Scientist: The target is ThiS, a sulfur carrier protein from Paraglaciecola. The site spans a helix, nearby strands and their flanking loops, and the binder is an antibody Fv.

Target: MLMLDIYINQQKLAVKNGSNLQHAVEQYLSEYESIELANVALVVNQNIIPRSYWQSRLCRNQERFEIFSAVAGG

Starting binder: VH: EVKLEESGGGLVQAGGSMKLSCVASGFRFGYVEFNWVRQSPEKGLEWVAEIERKSYGYATHYAESVKGRFSISRDDSRSTVYLQMNNLRAEDTGIYYCTRGAYLPIILFKYWGQGTSVTVSS VL: DIVLTQSPASLAVSPGQRATISCRPSESLYSGDYNYLNWFQQKPGQPPKLLIYAASNLASGVPARFTGSGSGTDFSLNIHPMEEDDIAMYFCQQTKDDPPTFGGGTKLEIK

Predicted starting complex, target first:
């Protein structure tokens, strides 16, 4: 199976070839159970990627992303 | 802690049917893929089936030896994976493990249940 | 399907000595700067447990006496020093091509 390497918050993550941004975010969050999908913003090249694009925008090999999350405030 | 617990195995006649269950806890069930892997003295460890998560459309994949006879499914609301096995044959005899992978790094079979034994008598 | 041939099928090693287990895939497992070869340990009555991923990386919680080496079509698992706790079956496993496949296993015993 062909895999692509991407980076989320500087951590290397392998995803299946043909995966979209929703897939990548879910894989990252599967290791961080305290962060809810609804509370994250995804950034590429200093631009927020709207959530409506996540399921149609494919990952590219060696692509770098940042995830920002809100935590429940007191 | 990640926990996978299989059930539903037992003795069955060739040609019969059986449904296995795997109850999972300790992780976000909806964010991972699941597999069934079986083990027998004759064939060793064999991958059987995969079911992908909702974002991949719950796609299913099967080993050639079980296509058309086995059906993998999941119920995310109950954190349970199933394997429906029909038209069972003697070569389906073995211990059936529910497994899930990990993604940092990618490992398809990182977490395993204890297994449930299936014996198909001819 | 990629066939993984393990040797030997059975091995007896004295405590403190070195055990070496070989895995030879029917085609190269090297792609994109990775070797898609894992090693599993299975003790009697237990499911397999991951030891080594990507040929040479030690899984979390696994003792440093386990080492994986090799690339492409020739891989080895080394155990040194051998301990009684290491009595088990050992399997290599590939994820380069679908379906994922396992080696036939090597039984490791105390001599």

Colleague: Every structure and outcome here reflects a computed view of the interface, rather than a laboratory measurement. H: and L: mark the binder's heavy and light chains, each numbered sequentially, and residues without a prefix belong to the target.

Scientist: H:Arg28 in CDR-H1 hydrogen-bonds to the backbone of Glu33 and Ile35 and forms a salt bridge with Glu36. H:Arg53 in CDR-H2 pairs with Glu26 and bonds to His23's backbone. With H:R28I + H:R53A, which way would binding move?

Colleague: Sharply downward, the prediction says, with no reliable pose. Losing both salt bridges plausibly hurts, but neither mutation can be blamed individually.

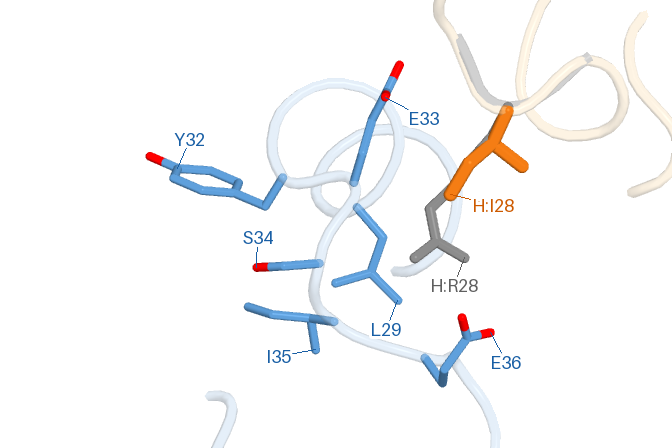
H:R28I overlaid on the earlier pose near Glu33, Ile35 and Glu36, with the old side chain gray, the new one orange and target residues blue. Only one of the repeated predictions is pictured each time, with dashes for its possible hydrogen bonds; a bond that most other predictions lack is treated as absent in the text.

Scientist: What's H:R28W + L:Y36E likely to do? It replaces that same CDR-H1 arginine, plus a CDR-L1 tyrosine with no stable target contact.

Colleague: Likely nothing to predicted binding. H:Trp28 bonds to the backbone of Tyr32, Glu33 and Ile35 and lies against that loop, perhaps offsetting the lost salt bridge. L:Glu36 finds no lasting partner.

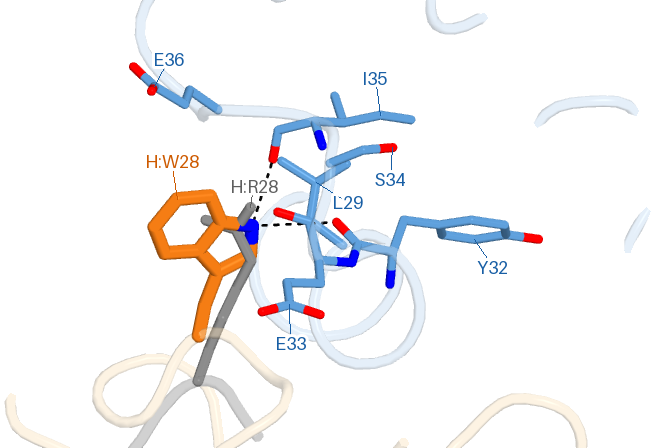
H:R28W beside Tyr32, Glu33, Ile35 and Glu36.

Scientist: H:Leu104 in CDR-H3 rests against Leu13 and Glu31. Is H:L104A harmful or helpful?

Colleague: Neither, as modelled. Alanine only grazes Lys12 and Leu13, while H:Arg28 gains contact with Ser30. The leucine's bulk seems dispensable.

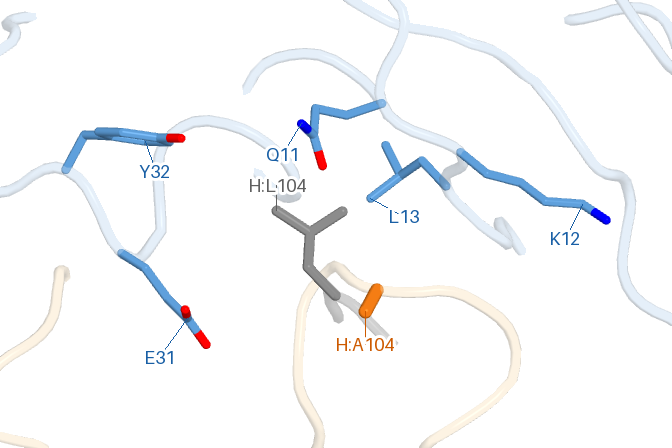
H:L104A near Lys12, Leu13 and Glu31.

Scientist: Suppose someone swaps in H:R53Y + L:D98S, replacing Glu26's salt-bridge partner and a CDR-L3 aspartate that brushes Met1. Is that an upgrade?

Colleague: No, more of a wash in the prediction. H:Tyr53 packs against and hydrogen-bonds to Glu26 and Gln27, and L:Ser98 still only brushes Met1. A new salt bridge between H:Glu33 and Lys16 may help compensate for the lost one.

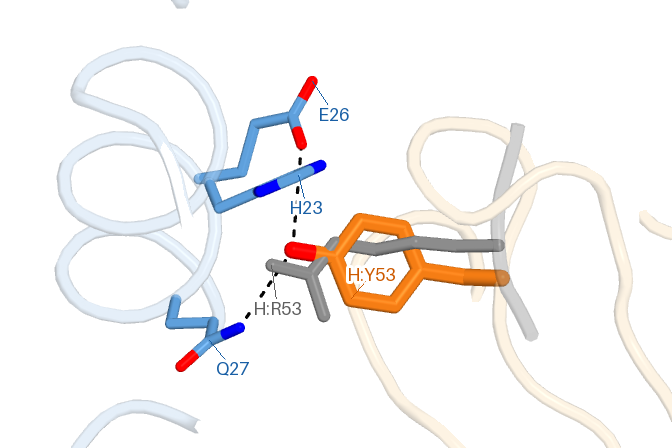
H:R53Y beside His23, Glu26 and Gln27.

Scientist: H:Ser55 in CDR-H2 hydrogen-bonds to Glu26 and, through its backbone, to His23. Does H:S55D impair binding?

Colleague: Yes, predicted binding is badly impaired, and no dependable pose emerges. Aspartate probably puts a repelling negative charge beside Glu26, where serine can donate a hydrogen bond.

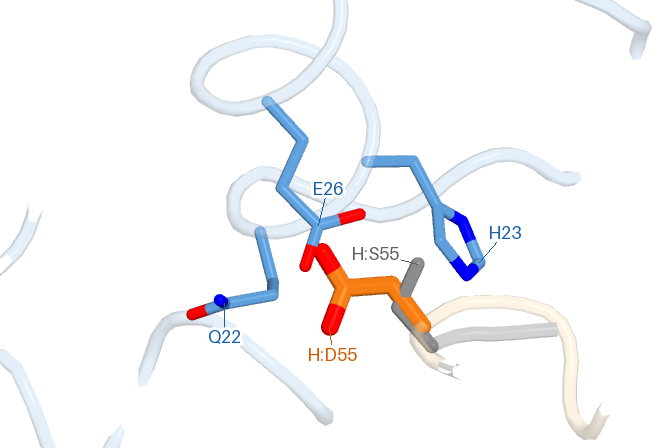
H:S55D overlaid on the earlier pose near Gln22, His23 and Glu26.

Scientist: H:Glu52 in CDR-H2 forms a salt bridge with Lys16, and H:Leu104 touches Leu13 and Glu31. If the binder acquires H:E52D + H:L104H, where does binding go?

Colleague: Upward, by prediction, so this becomes the parent sequence, the one further mutations build on. H:Asp52 has no stable contact, while H:His104 settles against Met3 and Ala14. H:Tyr31 gains a bond to Leu37's backbone, and H:Tyr103 meets Leu13. The repacking may outweigh the lost salt bridge, though this step cannot separate the two mutations.

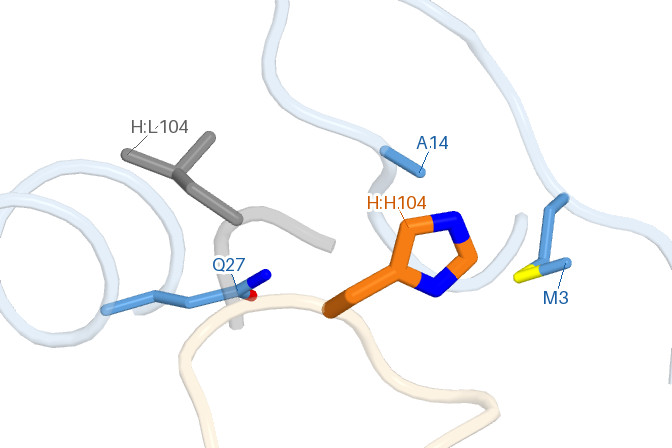
H:L104H near Met3, Ala14 and Gln27, with the old binder overlaid on the new pose.

Scientist: H:Arg28 still holds Glu36 and the backbone of Glu33 and Ile35. What's H:R28K likely to do?

Colleague: Likely nothing to computed binding. Lysine keeps the salt bridge and those backbone bonds, so it appears to do the same job.

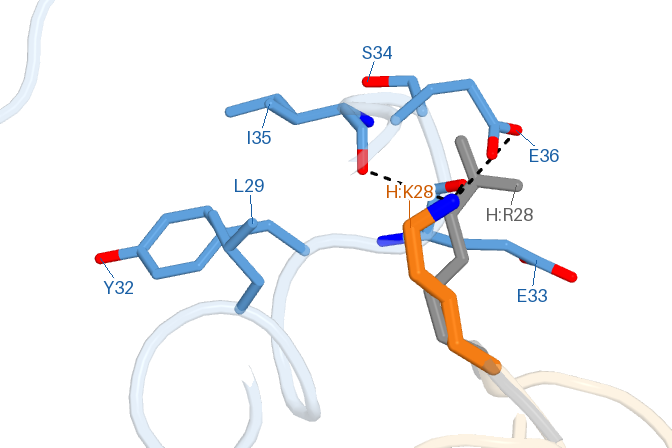
H:R28K beside Glu33, Ile35 and Glu36.

Scientist: H:Tyr31 in CDR-H1 lies against Glu26, Leu29, Ser30 and Leu37, and bonds to Leu37's backbone. Is H:Y31K harmful or helpful?

Colleague: Harmful, according to the prediction. The pose is uncertain, but a flexible, charged chain presumably covers those leucines less well than a ring, even with glutamates nearby.

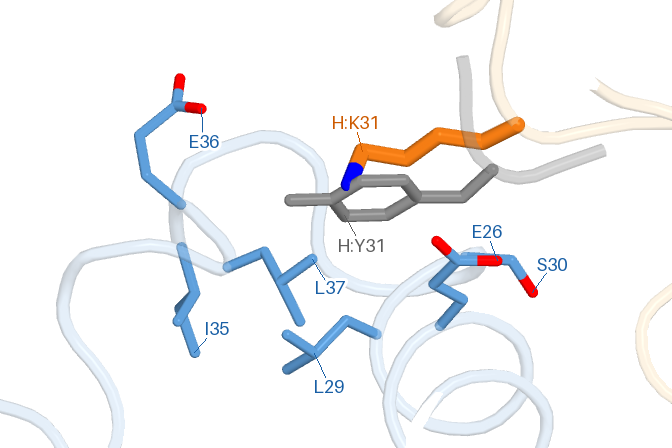
H:Y31K among Glu26, Leu29, Ser30 and Leu37.

Scientist: Would H:Y31R + H:Y56T be an upgrade? It removes that same ring and a CDR-H2 tyrosine that touches and hydrogen-bonds to His23.

Colleague: No, a large predicted downgrade, again without a trustworthy pose. That fits a need for a ring at H:31, although losing H:Tyr56 may contribute too.

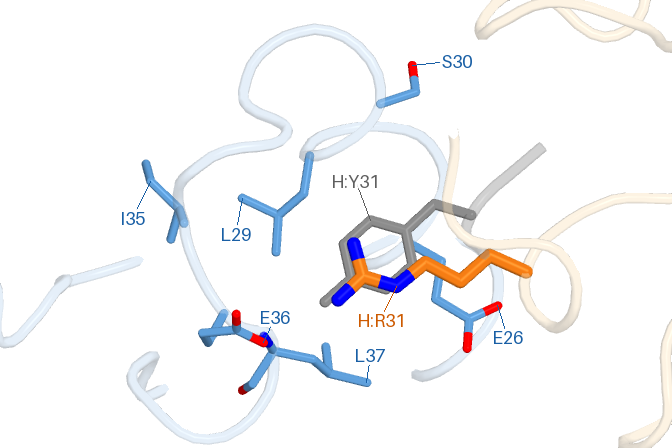
H:Y31R among Glu26, Leu29, Ser30 and Leu37.

Scientist: Does H:R28N impair binding, given the arginine's contacts with Glu33, Ile35 and Glu36?

Colleague: No, it improves predicted binding and joins the parent sequence. H:Asn28 nestles against Ser30, makes a backbone-to-backbone hydrogen bond with it, and keeps the bond to Ile35's backbone. H:Tyr31 also gains a bond to Glu36. A compact polar residue seems to fit the end of this helix without needing a charge.

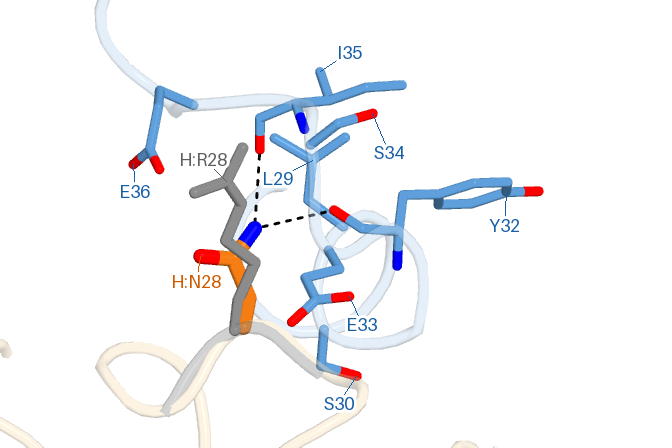
H:R28N beside Ser30, Glu33, Ile35 and Glu36.

Scientist: So H:Tyr31 now bonds to both Glu36 and Leu37, while L:Gly32 in CDR-L1 has no regular partner. Which way would H:Y31F + L:G32N move binding?

Colleague: Upward in the model, and both mutations enter the parent sequence. H:Phe31 gives up the hydrogen bonds but still covers Glu26, Leu29, Ser30 and Leu37, while L:Asn32 reaches Leu2. The ring apparently matters more than its hydroxyl, but either mutation could supply the gain.

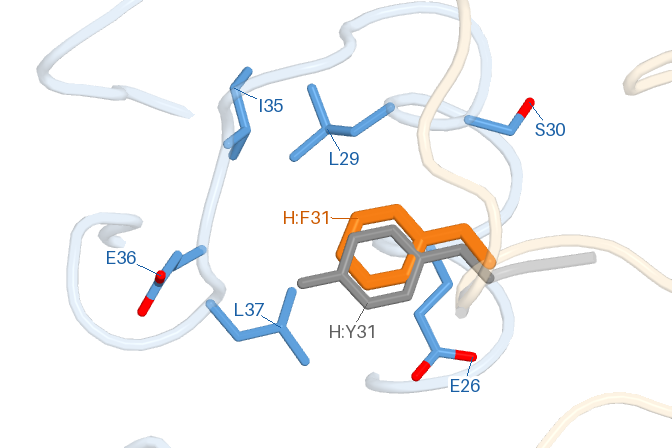
H:Y31F among Glu26, Leu29, Ser30 and Leu37.

Scientist: H:Arg53 holds Glu26 and His23, and H:His104 touches Met3 and Ala14. What's H:R53Y + H:H104F likely to do?

Colleague: It's expected to diminish binding. H:Tyr53 hydrogen-bonds to Glu26 and Gln27, and H:Phe104 turns to Leu13 and Tyr28. H:Pro105 loses Met3, and H:Tyr103 loses its backbone bond to Gln27. Giving up Met3 packing and the Glu26 salt bridge may cost more than the new contacts return.

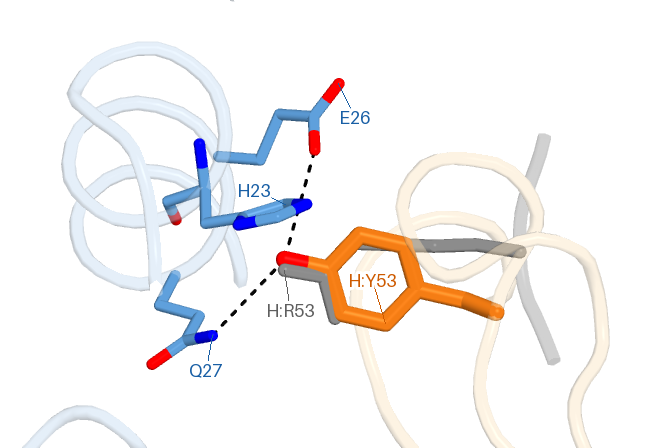
H:R53Y near His23, Glu26 and Gln27.

Scientist: Back at H:Ser55, with its bonds to His23 and Glu26, is H:S55N harmful or helpful?

Colleague: Very harmful, as predicted. Asparagine touches Gln22, His23 and Glu26 and bonds to His23 and Gln55, so the contacts hardly explain so large a drop. Together with the aspartate result, it suggests that serine's small size and bond to Glu26 matter.

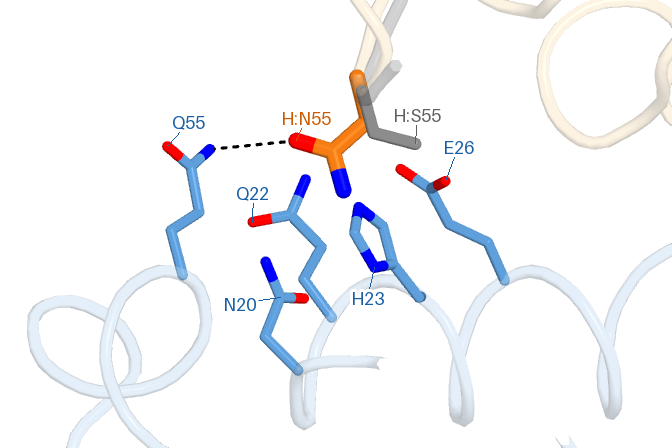
H:S55N near Gln22, His23, Glu26 and Gln55.

Scientist: Suppose CDR-H3 takes H:H104F + H:I107P. The histidine sits on Met3 and Ala14, and the isoleucine has no consistent contact. An upgrade?

Colleague: No, a steep downgrade in predicted binding. The pose shifts, with H:Phe104 against Gln11, Leu13, Tyr28 and Glu31, and H:Pro107 skimming Met3 and Ala14. H:Tyr103 loses its Leu13 packing and its bond to Gln27. Proline may reshape the loop, but this step doesn't isolate it.

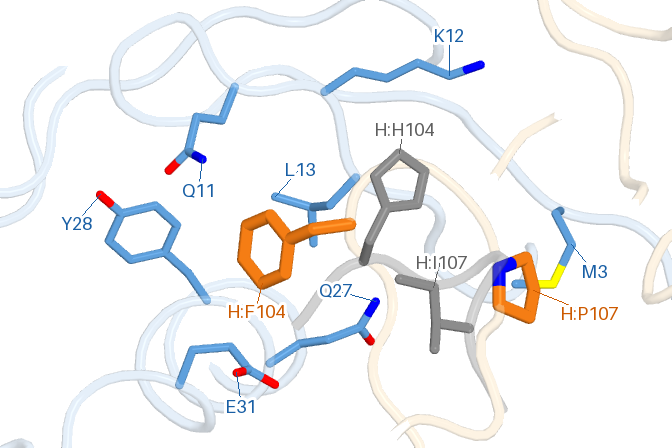
H:H104F + H:I107P near Met3, Leu13, Tyr28 and Glu31, with the old binder overlaid on the new pose.

Scientist: Does H:R53Y alone impair binding, replacing the arginine that holds Glu26 and His23's backbone?

Colleague: Yes, modelled binding is severely impaired. Tyrosine merely rests against Glu26, and H:His104 loses Met3. The arginine's polar contacts probably matter in this parent sequence. Yet the same mutation is tolerated alongside L:D98S in the starting binder and costs less alongside H:H104F. In both, tyrosine bonds to Glu26 and Gln27 and H:Glu33 pairs with Lys16, possible compensation that is missing here.

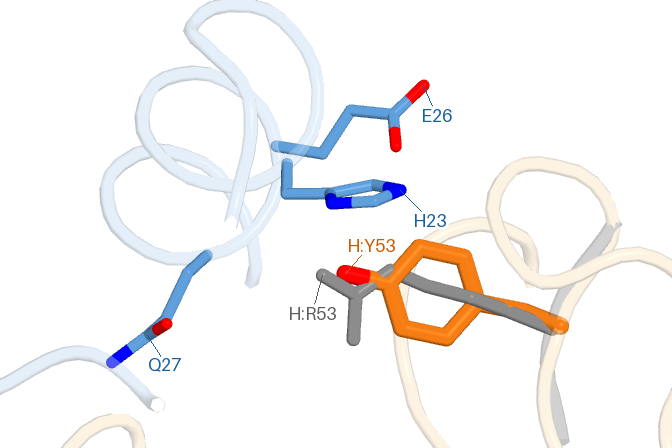
H:R53Y next to His23, Glu26 and Gln27.

Scientist: Which design comes out best overall?

Colleague: The one carrying H:R28N + H:Y31F + H:E52D + H:L104H + L:G32N. Its predicted binding is far better than the starting binder's, with moderate confidence in the interface.

Its sequence: VH: EVKLEESGGGLVQAGGSMKLSCVASGFNFGFVEFNWVRQSPEKGLEWVAEIDRKSYGYATHYAESVKGRFSISRDDSRSTVYLQMNNLRAEDTGIYYCTRGAYHPIILFKYWGQGTSVTVSS VL: DIVLTQSPASLAVSPGQRATISCRPSESLYSNDYNYLNWFQQKPGQPPKLLIYAASNLASGVPARFTGSGSGTDFSLNIHPMEEDDIAMYFCQQTKDDPPTFGGGTKLEIK

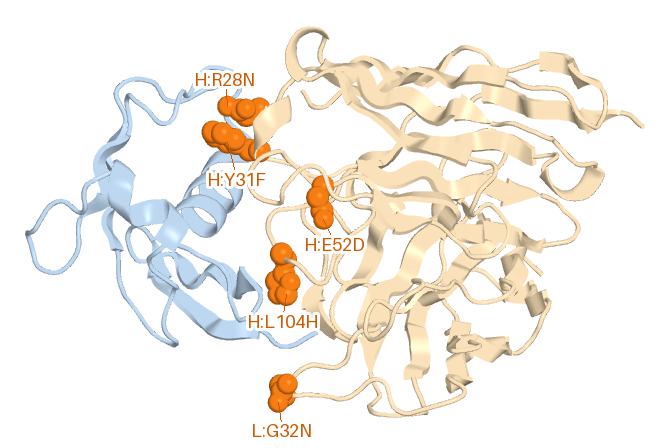
The whole final complex, with the target pale blue, the binder pale orange and side chains that differ from the start as orange spheres.

Scientist: What does this target want from a binder, then?

Colleague: Along the helix, the predictions favor a compact polar asparagine at H:28 beside Ser30, an aromatic ring at H:31 over Leu29 and Leu37, and H:Arg53 and H:Ser55 holding His23 and Glu26. In CDR-H3, they place H:Arg100 against Glu31, H:Tyr103 on Leu13 and Gln27, and H:His104 and H:Pro105 over Met3 and Ala14. L:Asn32, L:Tyr34 and L:Tyr36 cover the target's N-terminal stretch. Several of those CDR-H3 and light-chain contacts have no individual test.

The predictions disfavor a positive charge replacing the ring at H:31, aspartate or asparagine at H:55, uncompensated loss of H:Arg53, and combinations that draw H:104 away from Met3. They favor well-fitting side chains and well-placed hydrogen bonds over simply adding contacts or matching every acidic residue with a positive charge.